The target was a thioredoxin-like protein from Bilateria: MSYMLPHLHNGWQVDQAILSEEDRAIVIRFGHDWDPTCMKMDEVLYSIAEKVKNFAVIYLVDITEVPDFNKMYELYDPCTVMFFFRNKHIMIDLGTGNNNKINWTMEDKQEMIDIVETVYRGARKGRGLVVSPKDYSTKYRY

The starting binder was an antibody Fv: VH: QITLKESGPTLVKPTQTLTLTCTVSGFSLTEDFVNWIRQPPGKALEWLGVIKRKGTAKYNAAFMSRLTITKDNSKNQVVLTMNNMDPVDTATYYCARDDESGNFLIFAYWGQGTLVTVSS VL: DIQMTQSPSSLSASVGDRVTITCKASQDIKDDLAWYQQKPGKAPKLLIYDASNRATGVPDRFSGSGYGTDFTFTISSLQPEDIATYFCQQTYIYPATFGQGTKLEIK

Backbone model:
């Protein structure tokens, strides 16, 4: 599934992808295609890509190939999903205590669609922080 | 002080092309979107389309085959062109602003509107 | 396209009355709904956005509520200057779509 989603191969491409969309959210999965956690996340992301295409674009980034953001975004988990809109990092309150990213395997497709839509709707209203429609406070941090 | 003002002909014959200009002040067309919305007499408002800050337009599918929206940022002008006018297109035409920073399809600022009559 | 169905189409009330207008969306639009006032010969004026937030300068007697598909606009105590047509509009997706309007008159 990872090979079916577009990849960004350097820091410049990541910056350009984040800048490129006037009206859509940018969803970036940071990690590795071979990592079991990323493989499960990428299956979900691939399955929803067509359904969310009107308000989001999904990219994959290998954190060894593109180390540029690792310190800045603390990309030390096996799989990290982050959201951007109009060149801004969009935070989401998931109830986990980490509003900057999703760093666990999201297995439910509809829950991911709802999160992406929530990010998009809040961001287009000028919000830098949105509230997840579902509380994930019972999830263990990885 | 944010203003929008529509100008153009008030009478158009069937089959002719309508061209309306929206002149804006108090904001930049490089940072905000301008929408065209019309209201036939006694009927609901109809959204026609939007010109975005980078110059890409989005149109209502019902009008898309005969509608063009363009702009000139340096002149503070947004131009609506609608081909093949018909008497059912008789309406008051408005330009209105929404902005990308928090007012998606929320129209706080409207022009005064211009009535366009399509008649032989 | 999302259809917006507004009721009633017209309404007559006395000064001081509580007036309620409803709007129904053909699909879930969350709280992405706006209400406008339009007086004859004038452009619409935004009153309420995001279902319940008053626009700047709008009096407290105007309020909105709802989520999903069913929305309500209320004037708590009608004033003579409130004679107008009132519209709902979904702000959820392109194209923007509007209710047919409710014409409000004073008895």

The site paired an acidic loop, target E22 and D23 near R86, with a mostly basic helix bearing E117, Y120, R121, R124 and K125. Heavy K52, R53 and K54 faced the loop, while light D31, D32, D50 and Y92 met the helix. Binder residues are marked heavy or light, all others are the target's, and numbering is sequential along each chain. All structures and binding changes were computed, not measured in the lab.

Were the binder to take on light K30S, the first trial predicted, it would bind less well. The CDR-L1 lysine had rested against R121, whereas serine made no lasting contact. Light D31 also lost its salt bridge to R121, so the long side chain may have helped position that arginine. The starting binder remained the working design.

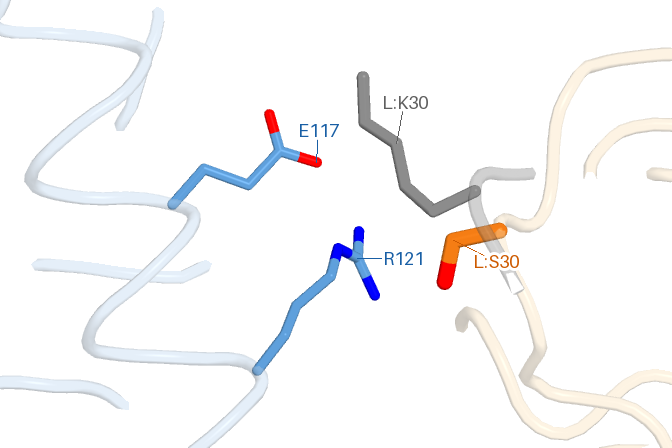
Light K30S beside target E117 and R121, with the old side chain gray, the new one orange and target residues blue. Throughout, dashed lines are the polar contacts of just the one model drawn; the text goes by what most predictions agree on, which may be fewer bonds.

With the working design as the baseline, heavy D99L and G102H raised predicted affinity, and both were kept. In CDR-H3, the glycine had only grazed R124, while histidine lay against K125, and light Y94 gained contact with D23. Heavy position 99 made no steady contact either way. The added packing may have helped, but neither mutation was tested alone.

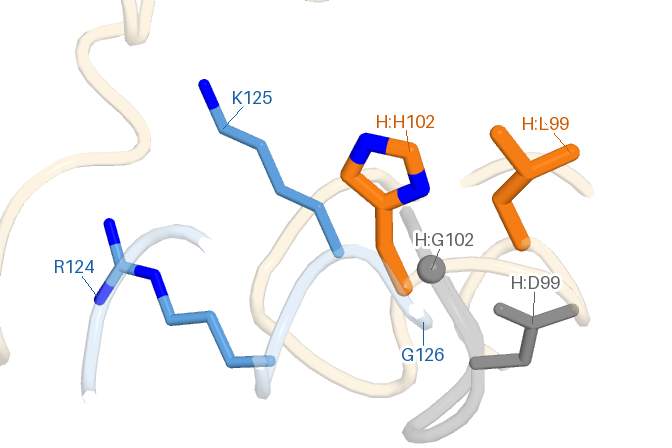
Heavy G102H and D99L with target R124, K125 and G126.

When heavy S101E and light Y94K were put in, modelled affinity held, and neither was adopted. Heavy position 101 moved its backbone hydrogen bond from G126 to R86, and light position 94 traded packing and a hydrogen bond with D23 for a salt bridge. CDR-H3 gained other bonds, but light D32 lost its bridge to R124, so the changes may have cancelled.

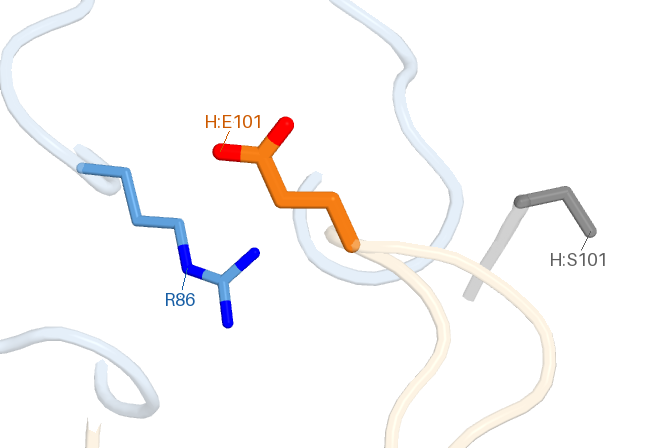
Heavy S101E near target R86, with the old binder laid onto the new pose.

Taking on heavy K54A and light Y92F resulted in a predicted loss of binding. Alanine gave up the lysine's packing on E22 and its hydrogen bond to the L19 backbone. Phenylalanine still lay against R121 but lacked the hydroxyl that had bonded to E117. Either loss could have been responsible.

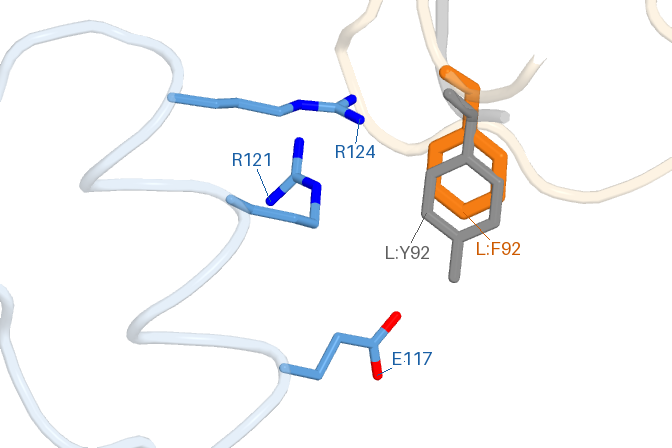
Light Y92F with target E117, R121 and R124.

Against the working design, light Y92T lowered computed affinity. Threonine kept the backbone bond to R124 and formed a hydrogen bond to R121, but the ring's packing and the E117 bond were gone. A small polar residue apparently could not replace tyrosine in this part of CDR-L3.

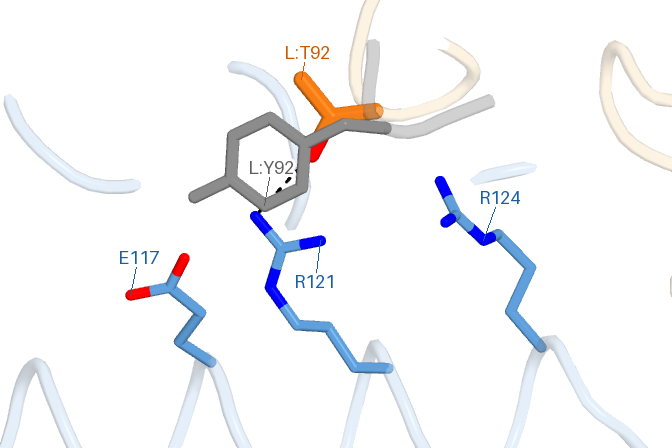
Light Y92T with target E117, R121 and R124.

When heavy F33R and H102F went in together, predicted affinity stayed about level, and the working design stood. Arginine formed salt bridges with E22 and D23, where the old ring had packed, but came near the like charge of R86. The new phenylalanine spread across R124, K125 and G126, while heavy K52 and K54 lost contacts with the acidic loop.

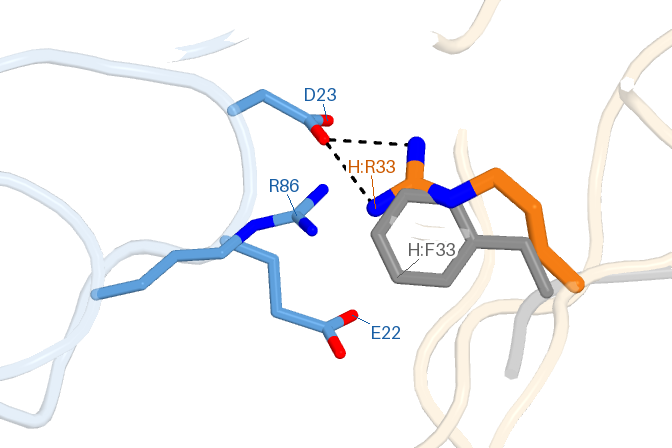
Heavy F33R with target E22, D23 and R86.

Had the binder adopted heavy F104H and light D50G, the expected result would have been weaker binding. Histidine exchanged the phenylalanine's packing on R124 for a backbone bond there and contact with D23. Glycine removed a salt bridge to K125, and light D32 lost its bridge to R124. New heavy-chain bonds elsewhere seemingly did not compensate.

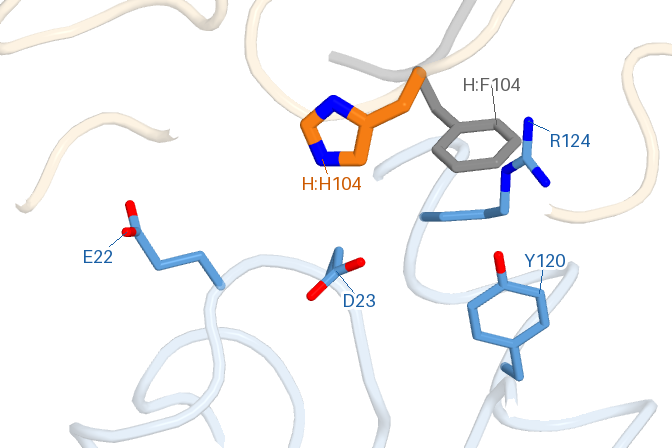
Heavy F104H with target E22, D23, Y120 and R124.

Relative to the working design, heavy F33R alone raised predicted affinity and was carried forward. The CDR-H1 arginine bridged E22 and D23, which plausibly outweighed its closeness to R86 and the contacts lost by heavy K52 and K54. By comparison, heavy H102F appeared to have offset this benefit earlier, despite its broader packing.

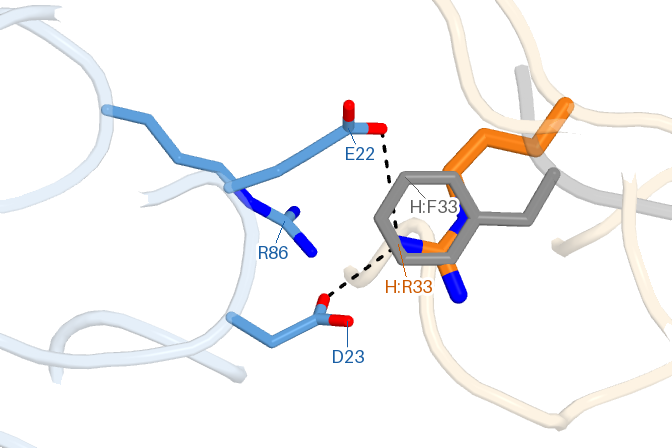
Heavy F33R beside target E22, D23 and R86.

When heavy R33F and A57P were introduced, modelled affinity fell. The reversion replaced the salt bridges to E22 and D23 with ring packing, and heavy position 57 had no stable contact as alanine or proline. Undoing the previous gain could explain the fall, though proline might also have constrained CDR-H2.

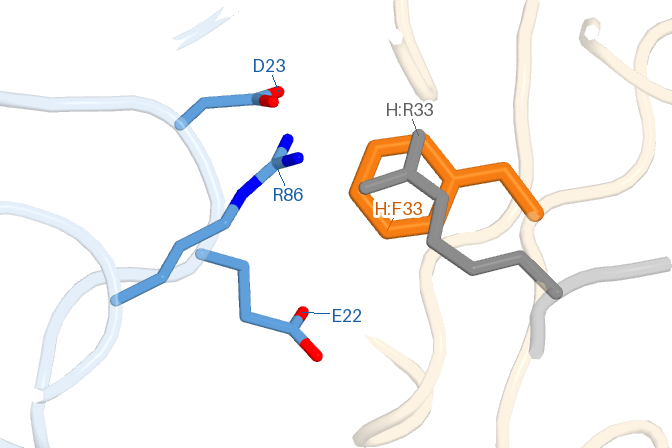
Heavy R33F with target E22, D23 and R86.

Were the binder to carry light D31G and D50N, the predicted result would be a large loss of binding. Light D31 had bridged R121 and K125, while light D50 only brushed K125. The variant could not be placed with confidence, leaving its contacts unknown, but removing negative charge opposite a basic helix was a likely cause.

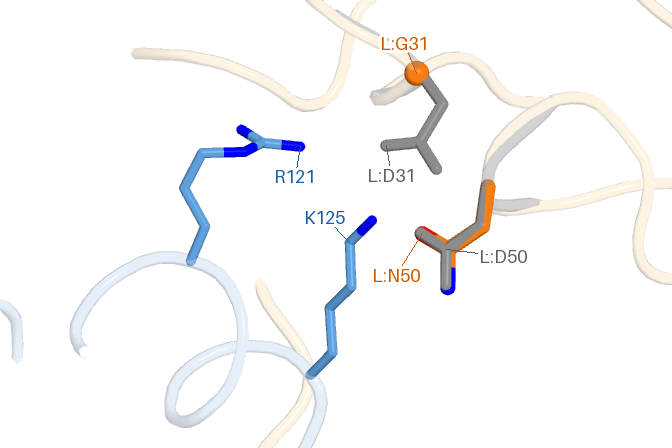
Light D31G and D50N near target R121 and K125, with the variant laid onto the earlier design's pose.

From the same baseline, light D50N and T91S sharply lowered computed affinity. Asparagine settled against K125, serine preserved the backbone bond to R124, and heavy R33 lost its bridge to E22. These modest shifts did not explain so large a drop, although the lost negative charge may have mattered.

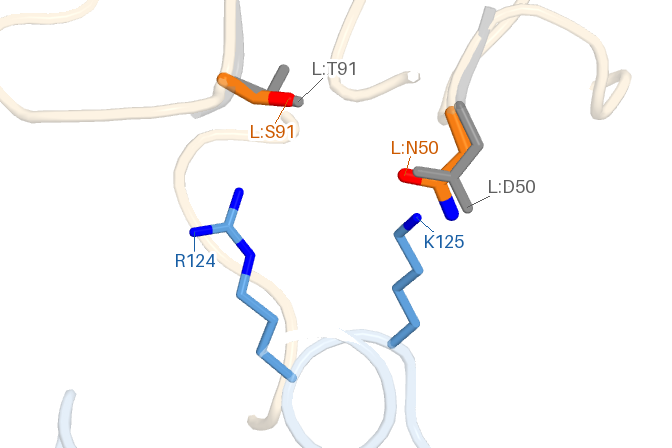
Light T91S and D50N with target R124 and K125.

When heavy D32Y and R33F were put in, predicted affinity rose, giving a new working design. Phenylalanine again covered E22 and D23, heavy K54 recovered its E22 contacts, and heavy R53 packed against R86. Only heavy D32Y separated this variant from the design that heavy F33R had beaten, which pointed to the tyrosine substitution. Neither residue at that position steadily touched the target, so the effect was presumably indirect, perhaps through loop shape or removal of a negative charge.

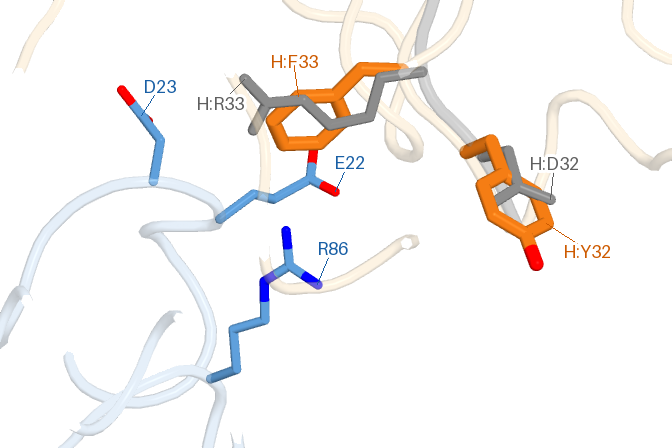
Heavy R33F and D32Y near target E22, D23 and R86, with the old binder laid onto the new pose.

Taking on heavy F33Q and light Y92H brought a large predicted loss of binding. Glutamine left the acidic pair and only skimmed R86. Histidine retained the backbone bond to R124 but lost the tyrosine's contacts with E117, Y120 and R121. Both halves of the site thus lost aromatic packing, which may explain the severity.

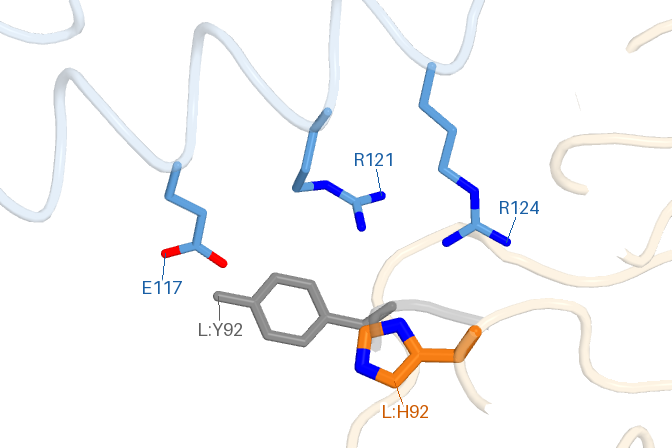
Light Y92H with target E117, R121 and R124.

Compared with the working design, heavy K52S and K58S lowered modelled affinity. Both CDR-H2 lysines had formed salt bridges with D23. Heavy S52 hydrogen-bonded to E22 and heavy S58 made no lasting contact, suggesting that the acidic loop favored long, positive side chains here.

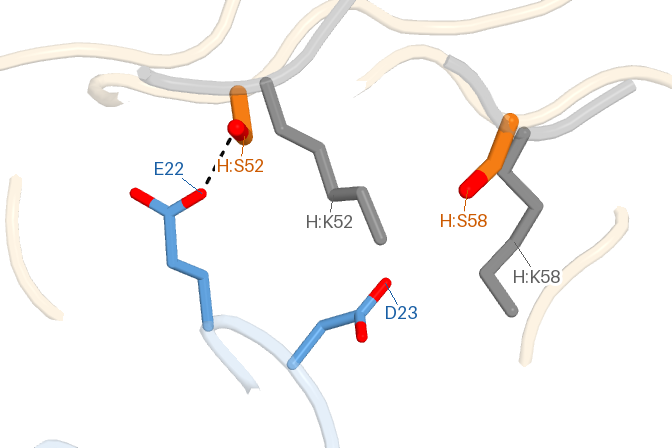
Heavy K52S and K58S with target E22 and D23.

When heavy F33H and light I93N entered the binder, predicted affinity fell. Histidine hydrogen-bonded to D23 but no longer packed against E22. The isoleucine had nestled against target N54 and F55, which asparagine scarcely reached. Lost nonpolar contact at either position could have accounted for the result.

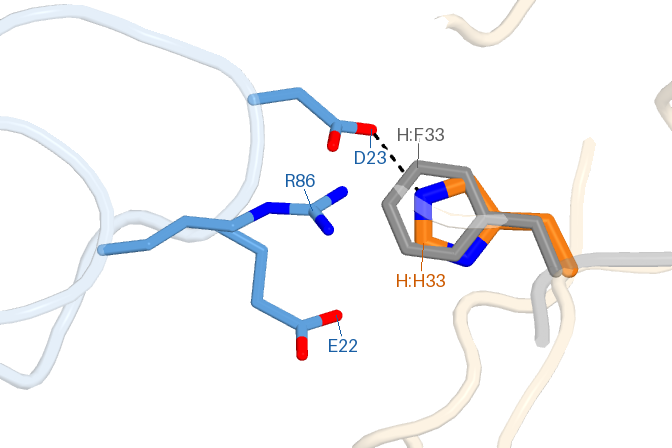
Heavy F33H with target E22, D23 and R86.

Had the binder taken on heavy S101W and light D31L, the expected result would have been far weaker binding. Tryptophan kept the serine's backbone bond to R86, but leucine could not replace the aspartate's salt bridges to R121 and K125. Lost charge was the clearest suspect, although tryptophan's bulk may have contributed, since heavy F33 and R53 also lost packing on the acidic loop.

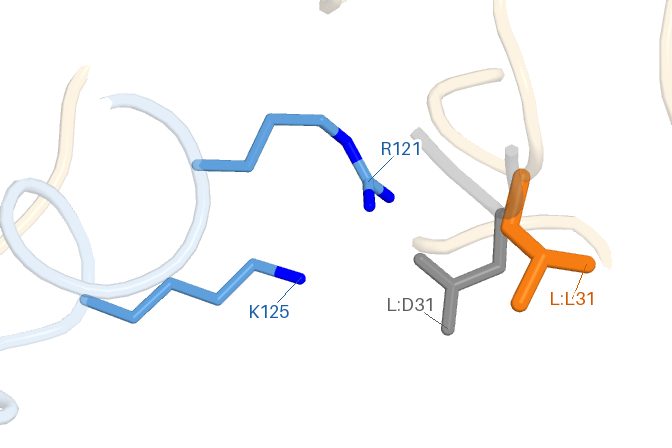
Light D31L with target R121 and K125.

With the working design as the baseline, heavy L105Y lowered predicted affinity. Leucine had only grazed Y120 and R124, whereas tyrosine pressed against R124. Meanwhile heavy N103 lost its packing there, light K30 its bridge to E117, and light Y92 its backbone bond to Y120. The larger ring may have crowded an already occupied region.

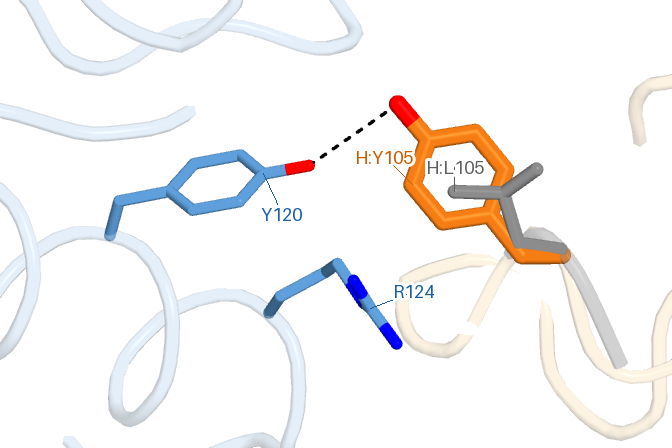
Heavy L105Y with target Y120 and R124.

The best design overall carried heavy D32Y, D99L and G102H, and was predicted to bind far better than the start: VH: QITLKESGPTLVKPTQTLTLTCTVSGFSLTEYFVNWIRQPPGKALEWLGVIKRKGTAKYNAAFMSRLTITKDNSKNQVVLTMNNMDPVDTATYYCARDLESHNFLIFAYWGQGTLVTVSS VL: DIQMTQSPSSLSASVGDRVTITCKASQDIKDDLAWYQQKPGKAPKLLIYDASNRATGVPDRFSGSGYGTDFTFTISSLQPEDIATYFCQQTYIYPATFGQGTKLEIK

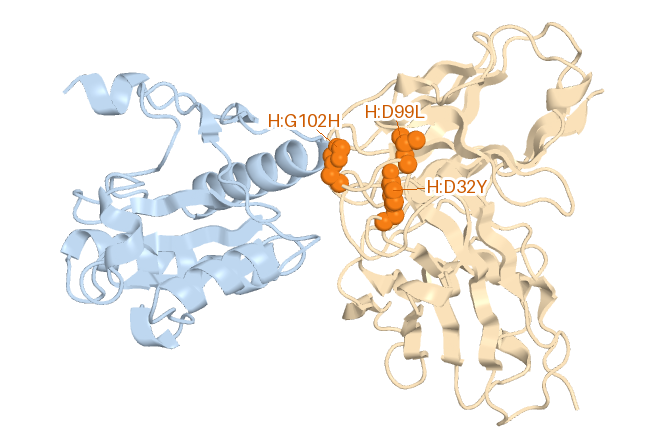
The whole final complex, with the target pale blue, the binder pale orange and side chains that differ from the start as orange spheres.

The predictions favored a binder that matched both charged halves of the site. At target E22 and D23, that meant long basic side chains at heavy 52, 53, 54 and 58, with phenylalanine or arginine at heavy 33. Opposite R121 and K125, it meant aspartates at light 31, 32 and 50, supported by lysine at light 30 and tyrosine at light 92, both of which reached E117. Heavy H102, N103 and F104 packed around R124, and light I93 covered N54 and F55. Tyrosine was preferred to aspartate at heavy 32 despite making no steady contact.

The predictions argued against neutralizing light D31 or D50, shortening the contacting lysines, replacing light Y92, or putting tyrosine at heavy 105. Many of these preferences came from paired mutations, so they were firmest where a single change could be compared: light 30 and 92, and heavy 32, 33, 102 and 105.